# Minibinder designs against Dnd system-associated protein 4

The target was Dnd system-associated protein 4 from Acidimicrobiales, possibly a single domain of it.

Target sequence: MVSSSRDYNPFSNIDLHIPAAFLEDVRRYAASQSGEGEGSQGILPFRRYVDLWTLAIAIGAAENNFMTLSSSDQHRFIQGSVLQGDVSRIEFLQLIAIAHAEDPYVISDPRRVIEIADGYAAGGIQILLDWLISGTFTPIQSLTKNLLVYSDEKTRSQ

Starting binder sequence: MSEEIEEIYEEAAEKVKKVKKKLSKILKKLIKLAEKKDDDDDDDKEEIEEEIKKAIEEAKKIIGDYWYLIMLYIVLKRELKEIKKQ

In silico complex, binder last:
């Protein structure tokens, strides 16, 4: 169900997850707006954990990397309430789920939508972390470079 | 250098607007088609399912660009802000 309401959030009571193995790496490159924000090496590439999570989903989907995680391998990462009023991100998550399930009715099950999103995030997160590593560039510069290259490659392949 | 980044930023901002609108339209179309299919088991059910499949394929083509463009826009905005402070 799609809504234009600013209070719309079908995922408000659903936690978002990543594999536990990546938790420390993620915390190095992202912080919440209310976190420490110290940024020991300048600007963090992600101001919010949810932005990193979302980009990992996009990478996983583009690479067709879907990973089913057991509950012991998952870590609760972000509360779904952070999606409050973020209509574009909510719609993106719903479309990812529809594309995965090949069934638009999947969006009537918001827990299943997030399960699918978490699976693609798990599939994309190692690639994303590799994008952040460079010997000569800061993490945010390296991210920018990879986003530009990746976007150009997708345009040409279509 | 800052000229090149600003140019890429403005291009990304425009593309984000277009892709956002396209994805929202596709999602709304998919919801309406699903409701139509569920309403009645009539003689156009197979046509509706084919339209659903086509809309899903259209979404797959565009969805990969959507979040990359948003992140590129966000990151470039932050880089431009830092350059202008110096």
């Amino acid at each position: 169900m799609v809504s234009s309401s600013r209070d719309y959030n079908p995922f408000s009571n659903i936690d978002l997850h990543i594999p536990a193995a990546f938790l420390e790496d993620v915390r190095r490159y992202a912080a919440s707006q209310s976190g420490e924000g110290e940024g020991s090496q300048g600007i963090l590439p992600f101001r919010r954990y949810v932005d990193l999570w979302t980009l990992a989903i996009a990478i996983g989907a583009a690479e067709n990397n879907f990973m089913t995680l057991s509950s012991s391998d998952q870590h609760r990462f972000i509360q779904g309430s952070v999606l409050q009023g973020d209509v574009s991100r909510i719609e993106f998550l719903q479309l990812i789920a529809i594309a995965h399930a090949e069934d638009p009715y999947v969006i009537s099950d918001p827990r299943r939508v997030i399960e699918i999103a978490d699976g693609y995030a798990a599939g994309g997160i190692q690639i994303l972390l590799d994008w952040l590593i460079s010997g000569t560039f800061t993490p945010i510069q390296s991210l920018t470079k990879n986003l530009l290259v990746y976007s150009d490659e997708k345009t040409r392949s279509q | 250098m800052s000229e090149e980044i600003e140019e890429i930023y403005e291009e990304a901002a425009e593309k984000v607007k277009k892709v956002k609108k396209k994805l929202s339209k596709i999602l709304k179309k998919l919801i309406k088609l699903a409701e139509k299919k569920d309403d009645d088991d009539d003689d156009d059910k197979e046509e509706i399912e084919e339209e659903i499949k086509k809309a899903i394929e259209e979404a797959k083509k565009i969805i990969g660009d959507y979040w990359y463009l948003i992140m590129l826009y966000i990151v470039l905005k932050r880089e431009l802000k830092e350059i202008k402070k110096q």

All structures and binding effects here were computed rather than measured, and may be mistaken.

## Design 1: K60F and K61A

Making K60F and K61A in binder helix 2 was predicted to diminish binding sharply relative to the starting design, the first incumbent. K60 had packed on target A99 and formed a salt bridge with target E102, while K61 had no steady contact. Phenylalanine cannot pair with a carboxylate, which may have mattered, but the variant could not be placed reliably enough to read its contacts.

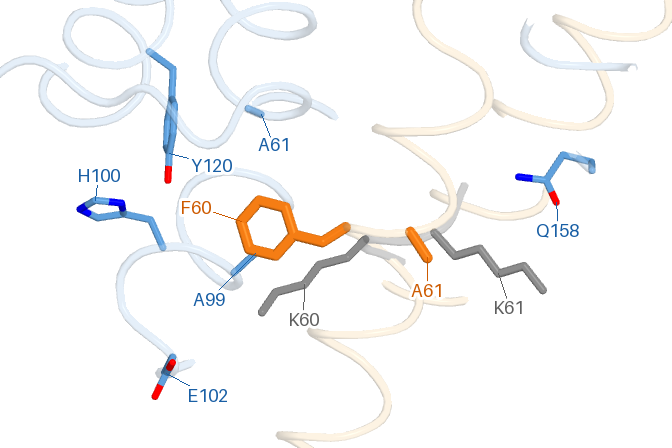
Binder changes K60F and K61A near target A99 and E102, with old side chains gray, new ones orange and target residues blue. Throughout, dashed lines are the polar contacts of just the one model drawn; a bond that most other predictions lack is treated as absent in the text.

## Design 2: E49Q, R78M and E79L

The helix 2 changes E49Q, R78M and E79L were predicted to be harmless, though no gain, and were not kept. Position 49 made no steady contact either way. Methionine traded R78's hydrogen bond to the target L44 backbone for packing on target I43, P45 and I140. L79 lost glutamate's hydrogen bond to target T144 and only grazed the surface. New nonpolar contact may have offset the lost polar bonds.

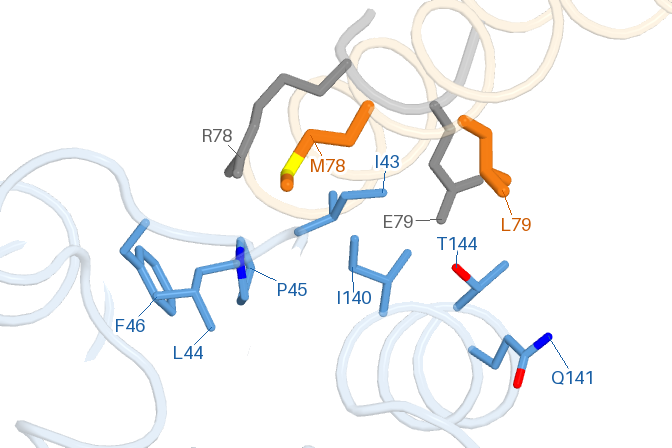
Binder R78M and E79L with target I43, L44, P45, I140 and T144.

## Design 3: K60I and K61R

With K60I and K61R, the binder was predicted to bind worse than the incumbent. Isoleucine still packed on target A99 but could not form the salt bridge to target E102, and R61 found no steady partner. The missing charge pair was the likeliest cause, since a positive charge next door did not replace it.

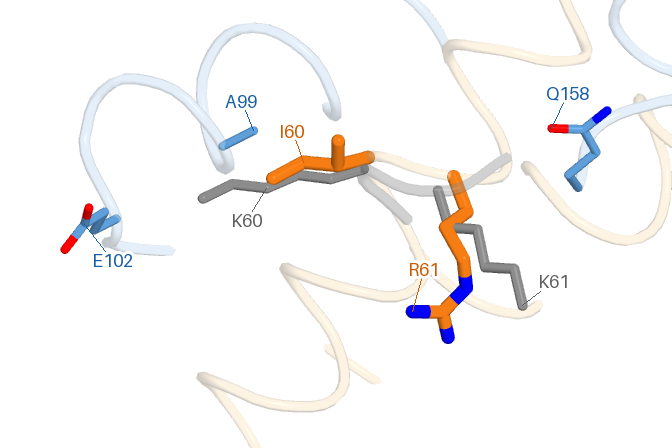
Binder K60I and K61R with target A99 and E102.

## Design 4: I56E, Y68V and E82K

The modelled interaction got much weaker with I56E, Y68V and E82K, all in helix 2. I56 had packed on target I98, A99 and E102, Y68 on target L147 and Y150, and E82 on target I43. No dependable complex emerged for the variant. Placing a carboxylate against nonpolar residues and beside target E102 could have been costly, but the three changes were not separated.

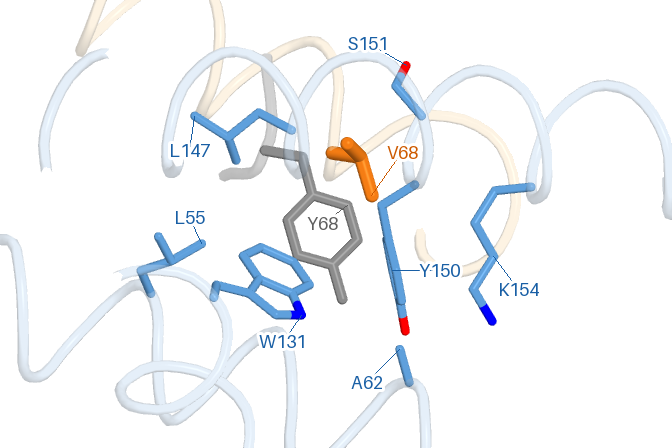
Binder Y68V, laid onto the earlier design's pose, near target L147 and Y150.

## Design 5: A12V and Y68I

Together, A12V in helix 1 and Y68I in helix 2 were predicted to boost binding, and this design became the incumbent. Position 12 had no steady target contact before or after. I68 kept tyrosine's packing on target Y150 but not on L147. Elsewhere, binder W67 gained packing on target S88, and binder E79 on target T144. The smaller side chain may have let helix 2 settle better, although an indirect effect of V12 remained possible.

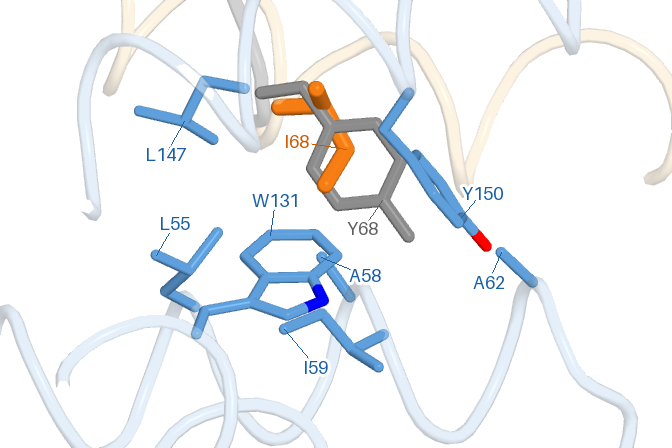
Binder Y68I among target A58, L147 and Y150.

## Design 6: S24K, V75W and R78F

S24K in helix 1, with V75W and R78F in helix 2, was predicted to be very harmful. K24 replaced a hydrogen bond to target E91 with a salt bridge, and W75 moved from valine's contact with target T144 onto F46, I140 and L143. However, F78 lost arginine's hydrogen bonds to the target L44 and P45 backbone and only brushed Q41. Binder E79 also lost hold of target T144, suggesting that the two rings disturbed this end of the helix.

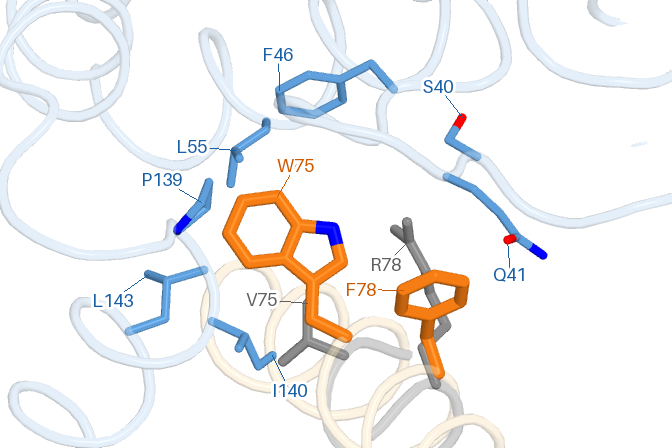
Binder R78F and V75W with target Q41, F46, I140 and L143.

## Design 7: L27I, K60E and L76E

Combining L27I in helix 1 with K60E and L76E in helix 2 gave a binder predicted to bind far worse. I27 retained leucine's packing on target E91, Q94 and L95. E60 turned the salt bridge with target E102 into a meeting of like charges, and E76 lay loosely by target T144 and L148. Binder S24, W67 and M71 each lost contact with part of the target. Repulsion at position 60 plausibly contributed.

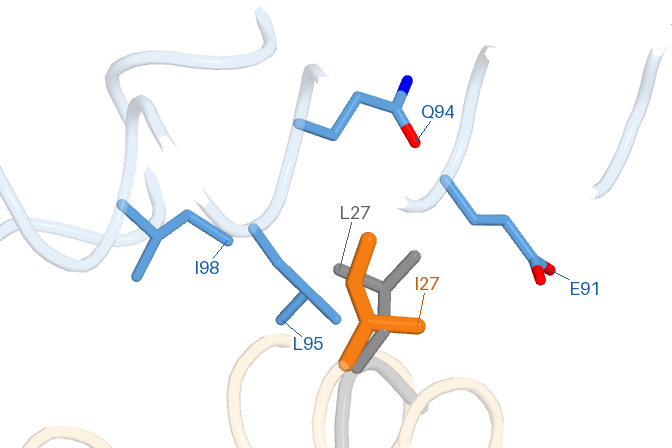
Binder L27I against target E91, Q94, L95 and I98.

## Design 8: L27Y, L30N and R78K

Predicted binding was diminished by L27Y, L30N and R78K. Y27 kept leucine's partners and added a hydrogen bond to target Q94, while K78 preserved the backbone hydrogen bonds to target L44 and P45. N30, in helix 1, still met target I98, but with a polar amide less suited to that hydrocarbon surface. This mismatch may have contributed, and binder S24 also lost its bond to target E91.

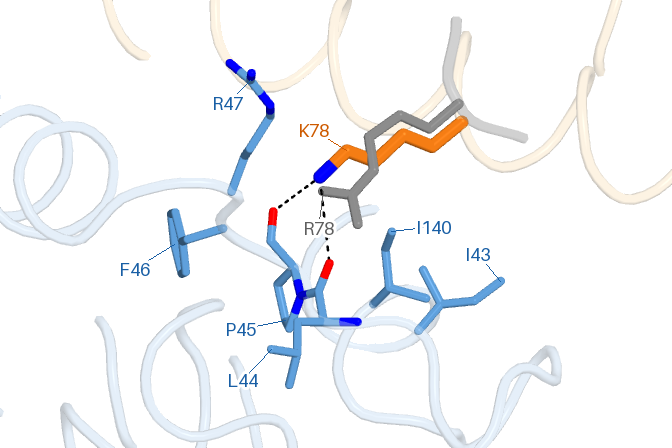
Binder R78K beside target L44, P45, R47 and I140.

## Design 9: I26D and W67Y

I26D in helix 1 and W67Y in helix 2 left the modelled interaction about as strong, so the incumbent stayed. Position 26 only skimmed target L95 in either form. Tyrosine kept tryptophan's packing on target T54, R89 and F92, dropping S88, so a smaller aromatic ring seemed adequate. Binder L23, L27 and L30 lost some packing while K20, K60 and I68 gained some, perhaps evening out.

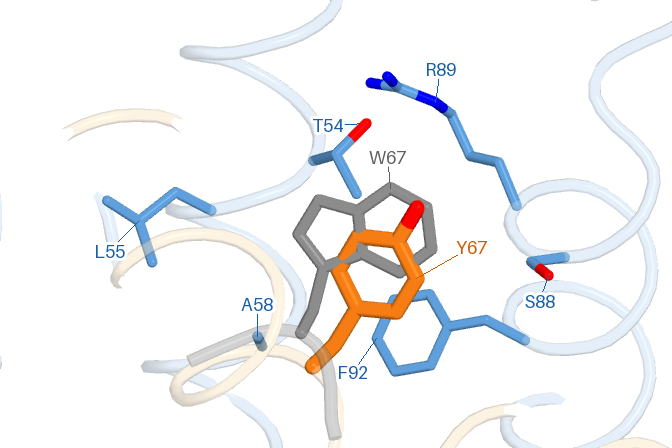
Binder W67Y among target T54, S88, R89 and F92.

## Design 10: L27R and G64W

The pair L27R and G64W was predicted to be harmless but no improvement, and was set aside. R27 still packed on target E91 and L95, as its long hydrocarbon stem allows, and hydrogen-bonded to Q94. In helix 2, W64 packed on target A61 and A62, where glycine had made little contact. Binder S24 lost its bond to target E91, so that bond appeared dispensable in this setting.

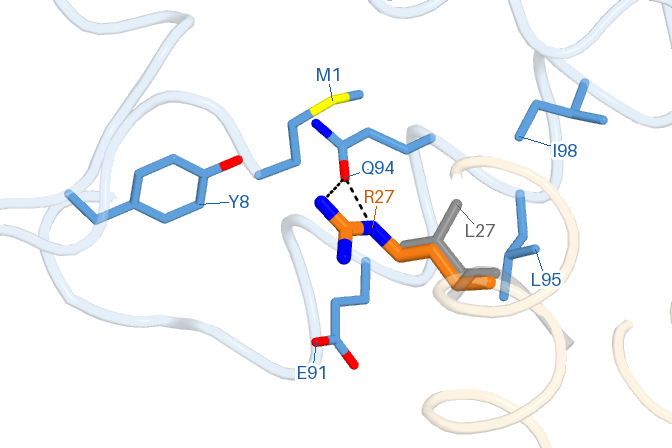
Binder L27R with target E91, Q94 and L95.

## Design 11: I63F, M71V and R78T

The modelled interaction weakened when helix 2 carried I63F, M71V and R78T. F63 added target F92 and A99 to isoleucine's partners, L95 and I96. V71 kept target L55 and L147 but lost F46. The short T78 made no hydrogen bonds to the target loop and scarcely reached I43. Unlike methionine earlier, it offered little packing in return, which may have outweighed any gain at position 63.

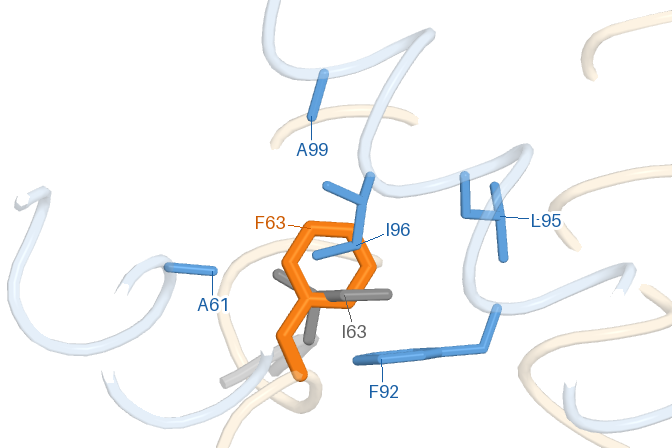
Binder I63F near target F92, L95, I96 and A99.

## Design 12: K20S, I52W and R78W

A design with K20S in helix 1 and I52W and R78W in helix 2 was predicted to bind much worse. S20 gave up lysine's faint contact with target S88. W52 exchanged packing on target P104 for a hydrogen bond to E102, and W78 lay on target R47 without arginine's backbone bonds. The whole binder shifted, costing L23, S24 and L27 their contacts around target E91 and L95. The bulky rings may have forced that move.

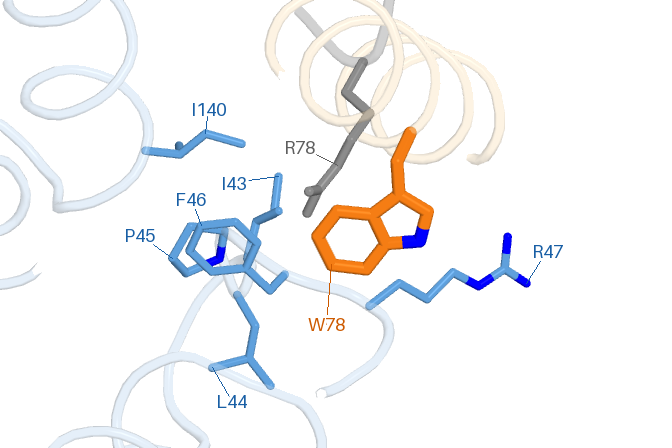
Binder R78W beside target L44, P45 and R47.

## Design 13: E35D, I68R and L72V

E35D in helix 1, joined by I68R and L72V in helix 2, was predicted to be harmful. D35 lost a marginal contact with target Y105. R68 still packed on target Y150 but brought a charge to a largely nonpolar site, and the shorter V72 held target L147 while losing L148. Binder E79 also let go of target T144. A poorer fit along this target helix was a reasonable explanation.

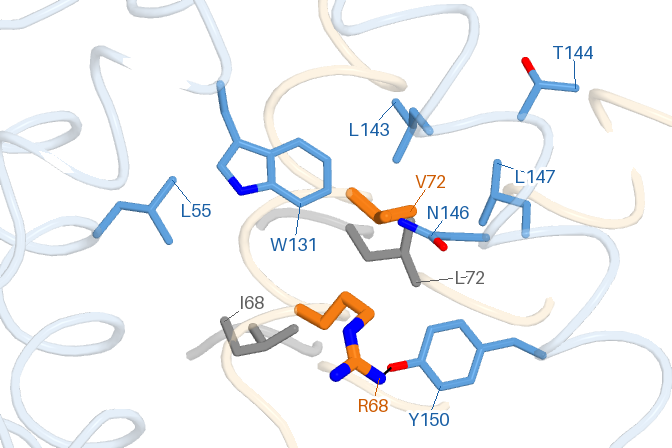
Binder I68R and L72V with target T144, L147 and Y150.

## Design 14: L27I and L30M

Two conservative helix 1 changes, L27I and L30M, were predicted to diminish binding. I27 kept the same target partners, and M30 extended from target I98 to L95 and P104. Binder E57 came close to the like-charged target E102, but otherwise the contacts did little to explain the loss.

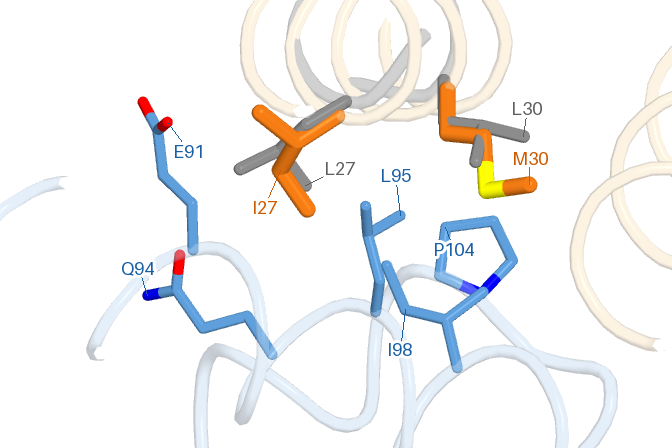
Binder L27I and L30M along target E91, Q94, L95, I98 and P104.

## Design 15: K20T, L23F and M71L

With K20T and L23F in helix 1 and M71L in helix 2, the modelled interaction became far weaker. Position 20 stayed marginal at target S88. F23 added target F92 to its contact with L95, while L71 kept target L55 and L147 but lost F46. Binder W67 moved off target T54 and S88 toward A58, I59 and W131, and binder L27 lost target L95. Crowding by F23 might have driven this rearrangement, though it was never tested alone.

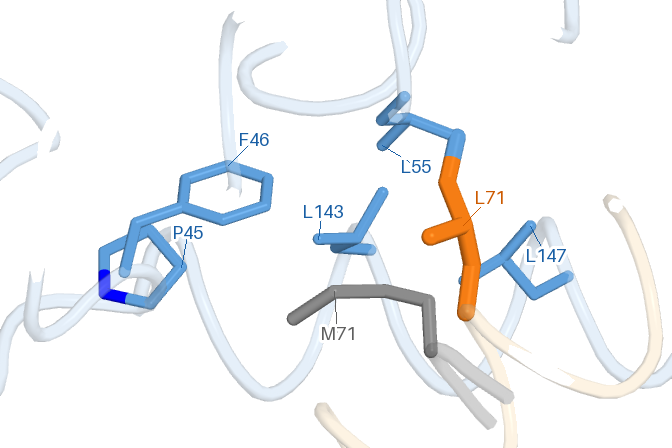
Binder M71L among target F46, L55 and L147.

## Design 16: I31L, A34V and K60E

The binder bearing I31L and A34V in helix 1, plus K60E, was predicted to bind worse. L31 loosened isoleucine's contact with target I107. V34 still packed on target P104 and Y105 but lost the backbone hydrogen bond to Y105, and binder D38 stopped packing on that ring, suggesting that alanine allowed a closer approach. E60 again faced target E102 with the same charge.

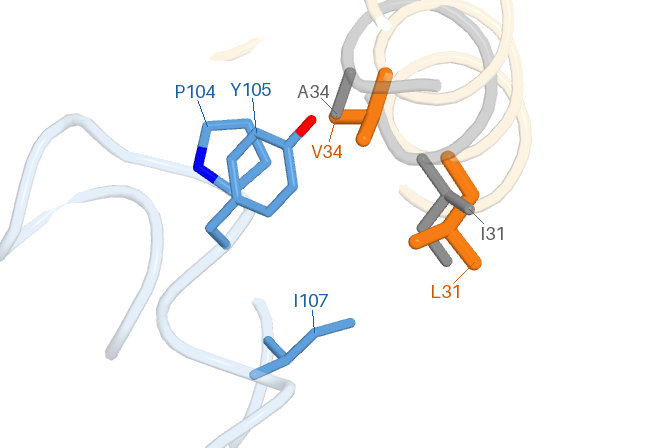
Binder A34V and I31L against target P104, Y105 and I107.

## Design 17: A59V, Y66W and M71Q

The helix 2 changes A59V, Y66W and M71Q were predicted to be helpful, and made the new incumbent. V59 packed on target L95, which alanine had hardly reached. W66 gave up tyrosine's contact with target F92, and Q71 kept target L55 and L147 without F46, so losing F46 could not alone explain the earlier setbacks at position 71. Binder I26, L30 and K60 gained packing on target L95, P104 and E102, respectively. Better filling around target L95 was a plausible reason, though no change was isolated.

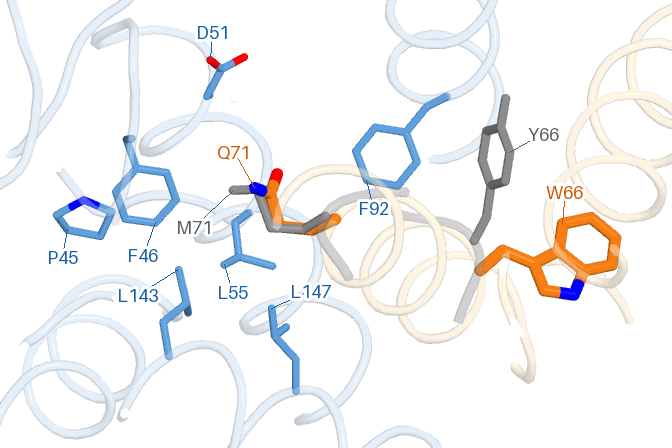
Binder M71Q and Y66W with target F46, L55, F92 and L147.

## The final design and the target's preferences

Design 17 was the best overall, carrying A12V, A59V, Y66W, Y68I and M71Q. It had a confidently modelled interface and was predicted to bind far better than the start.

Final binder sequence: MSEEIEEIYEEVAEKVKKVKKKLSKILKKLIKLAEKKDDDDDDDKEEIEEEIKKAIEEVKKIIGDWWILIQLYIVLKRELKEIKKQ

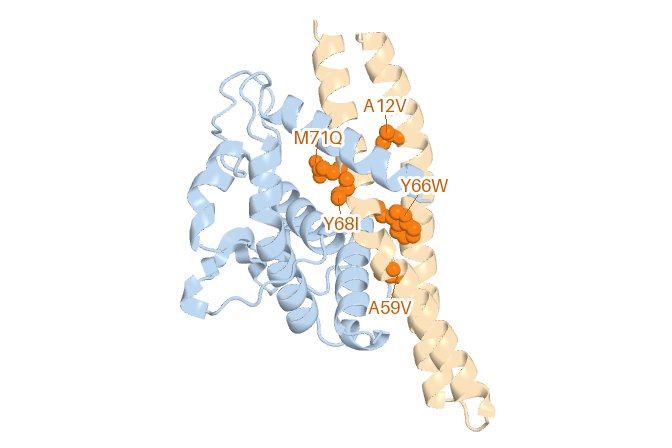
The final complex, with the target pale blue, the binder pale orange and side chains that differ from the start as orange spheres.

Because changes came in groups, preferences at single positions remained inferences. The predictions favored moderately sized nonpolar side chains over target L95, I96, I98 and P104, supplied by binder L23, I26, L27, L30, I52, I56, V59 and I63, although position 27 also tolerated arginine. Small A34 suited the close approach to target Y105.

Along the rest of helix 2, they favored an aromatic ring at binder position 67 against target T54, R89 and F92, and aliphatic I68, L72 and V75 against the target helix running from I140 to Y150. Position 71 accepted methionine or glutamine, both long and unbranched near the backbone, on target L55 and L147.

The clearest polar preference was lysine at binder position 60, opposite target E102, as every design replacing it was predicted to bind worse. Binder R78 and E79 hydrogen-bonded to the target L44–P45 backbone and T144, though methionine and leucine together substituted without predicted loss.

The predictions disfavored designs with acidic residues near target E102, aromatic rings or threonine at binder position 78, polar replacements at 30, 56 or 68, and added bulk at 23, 34, 52 or 75. Extra contacts at one side chain often came with losses elsewhere, and the favored designs kept both helices seated.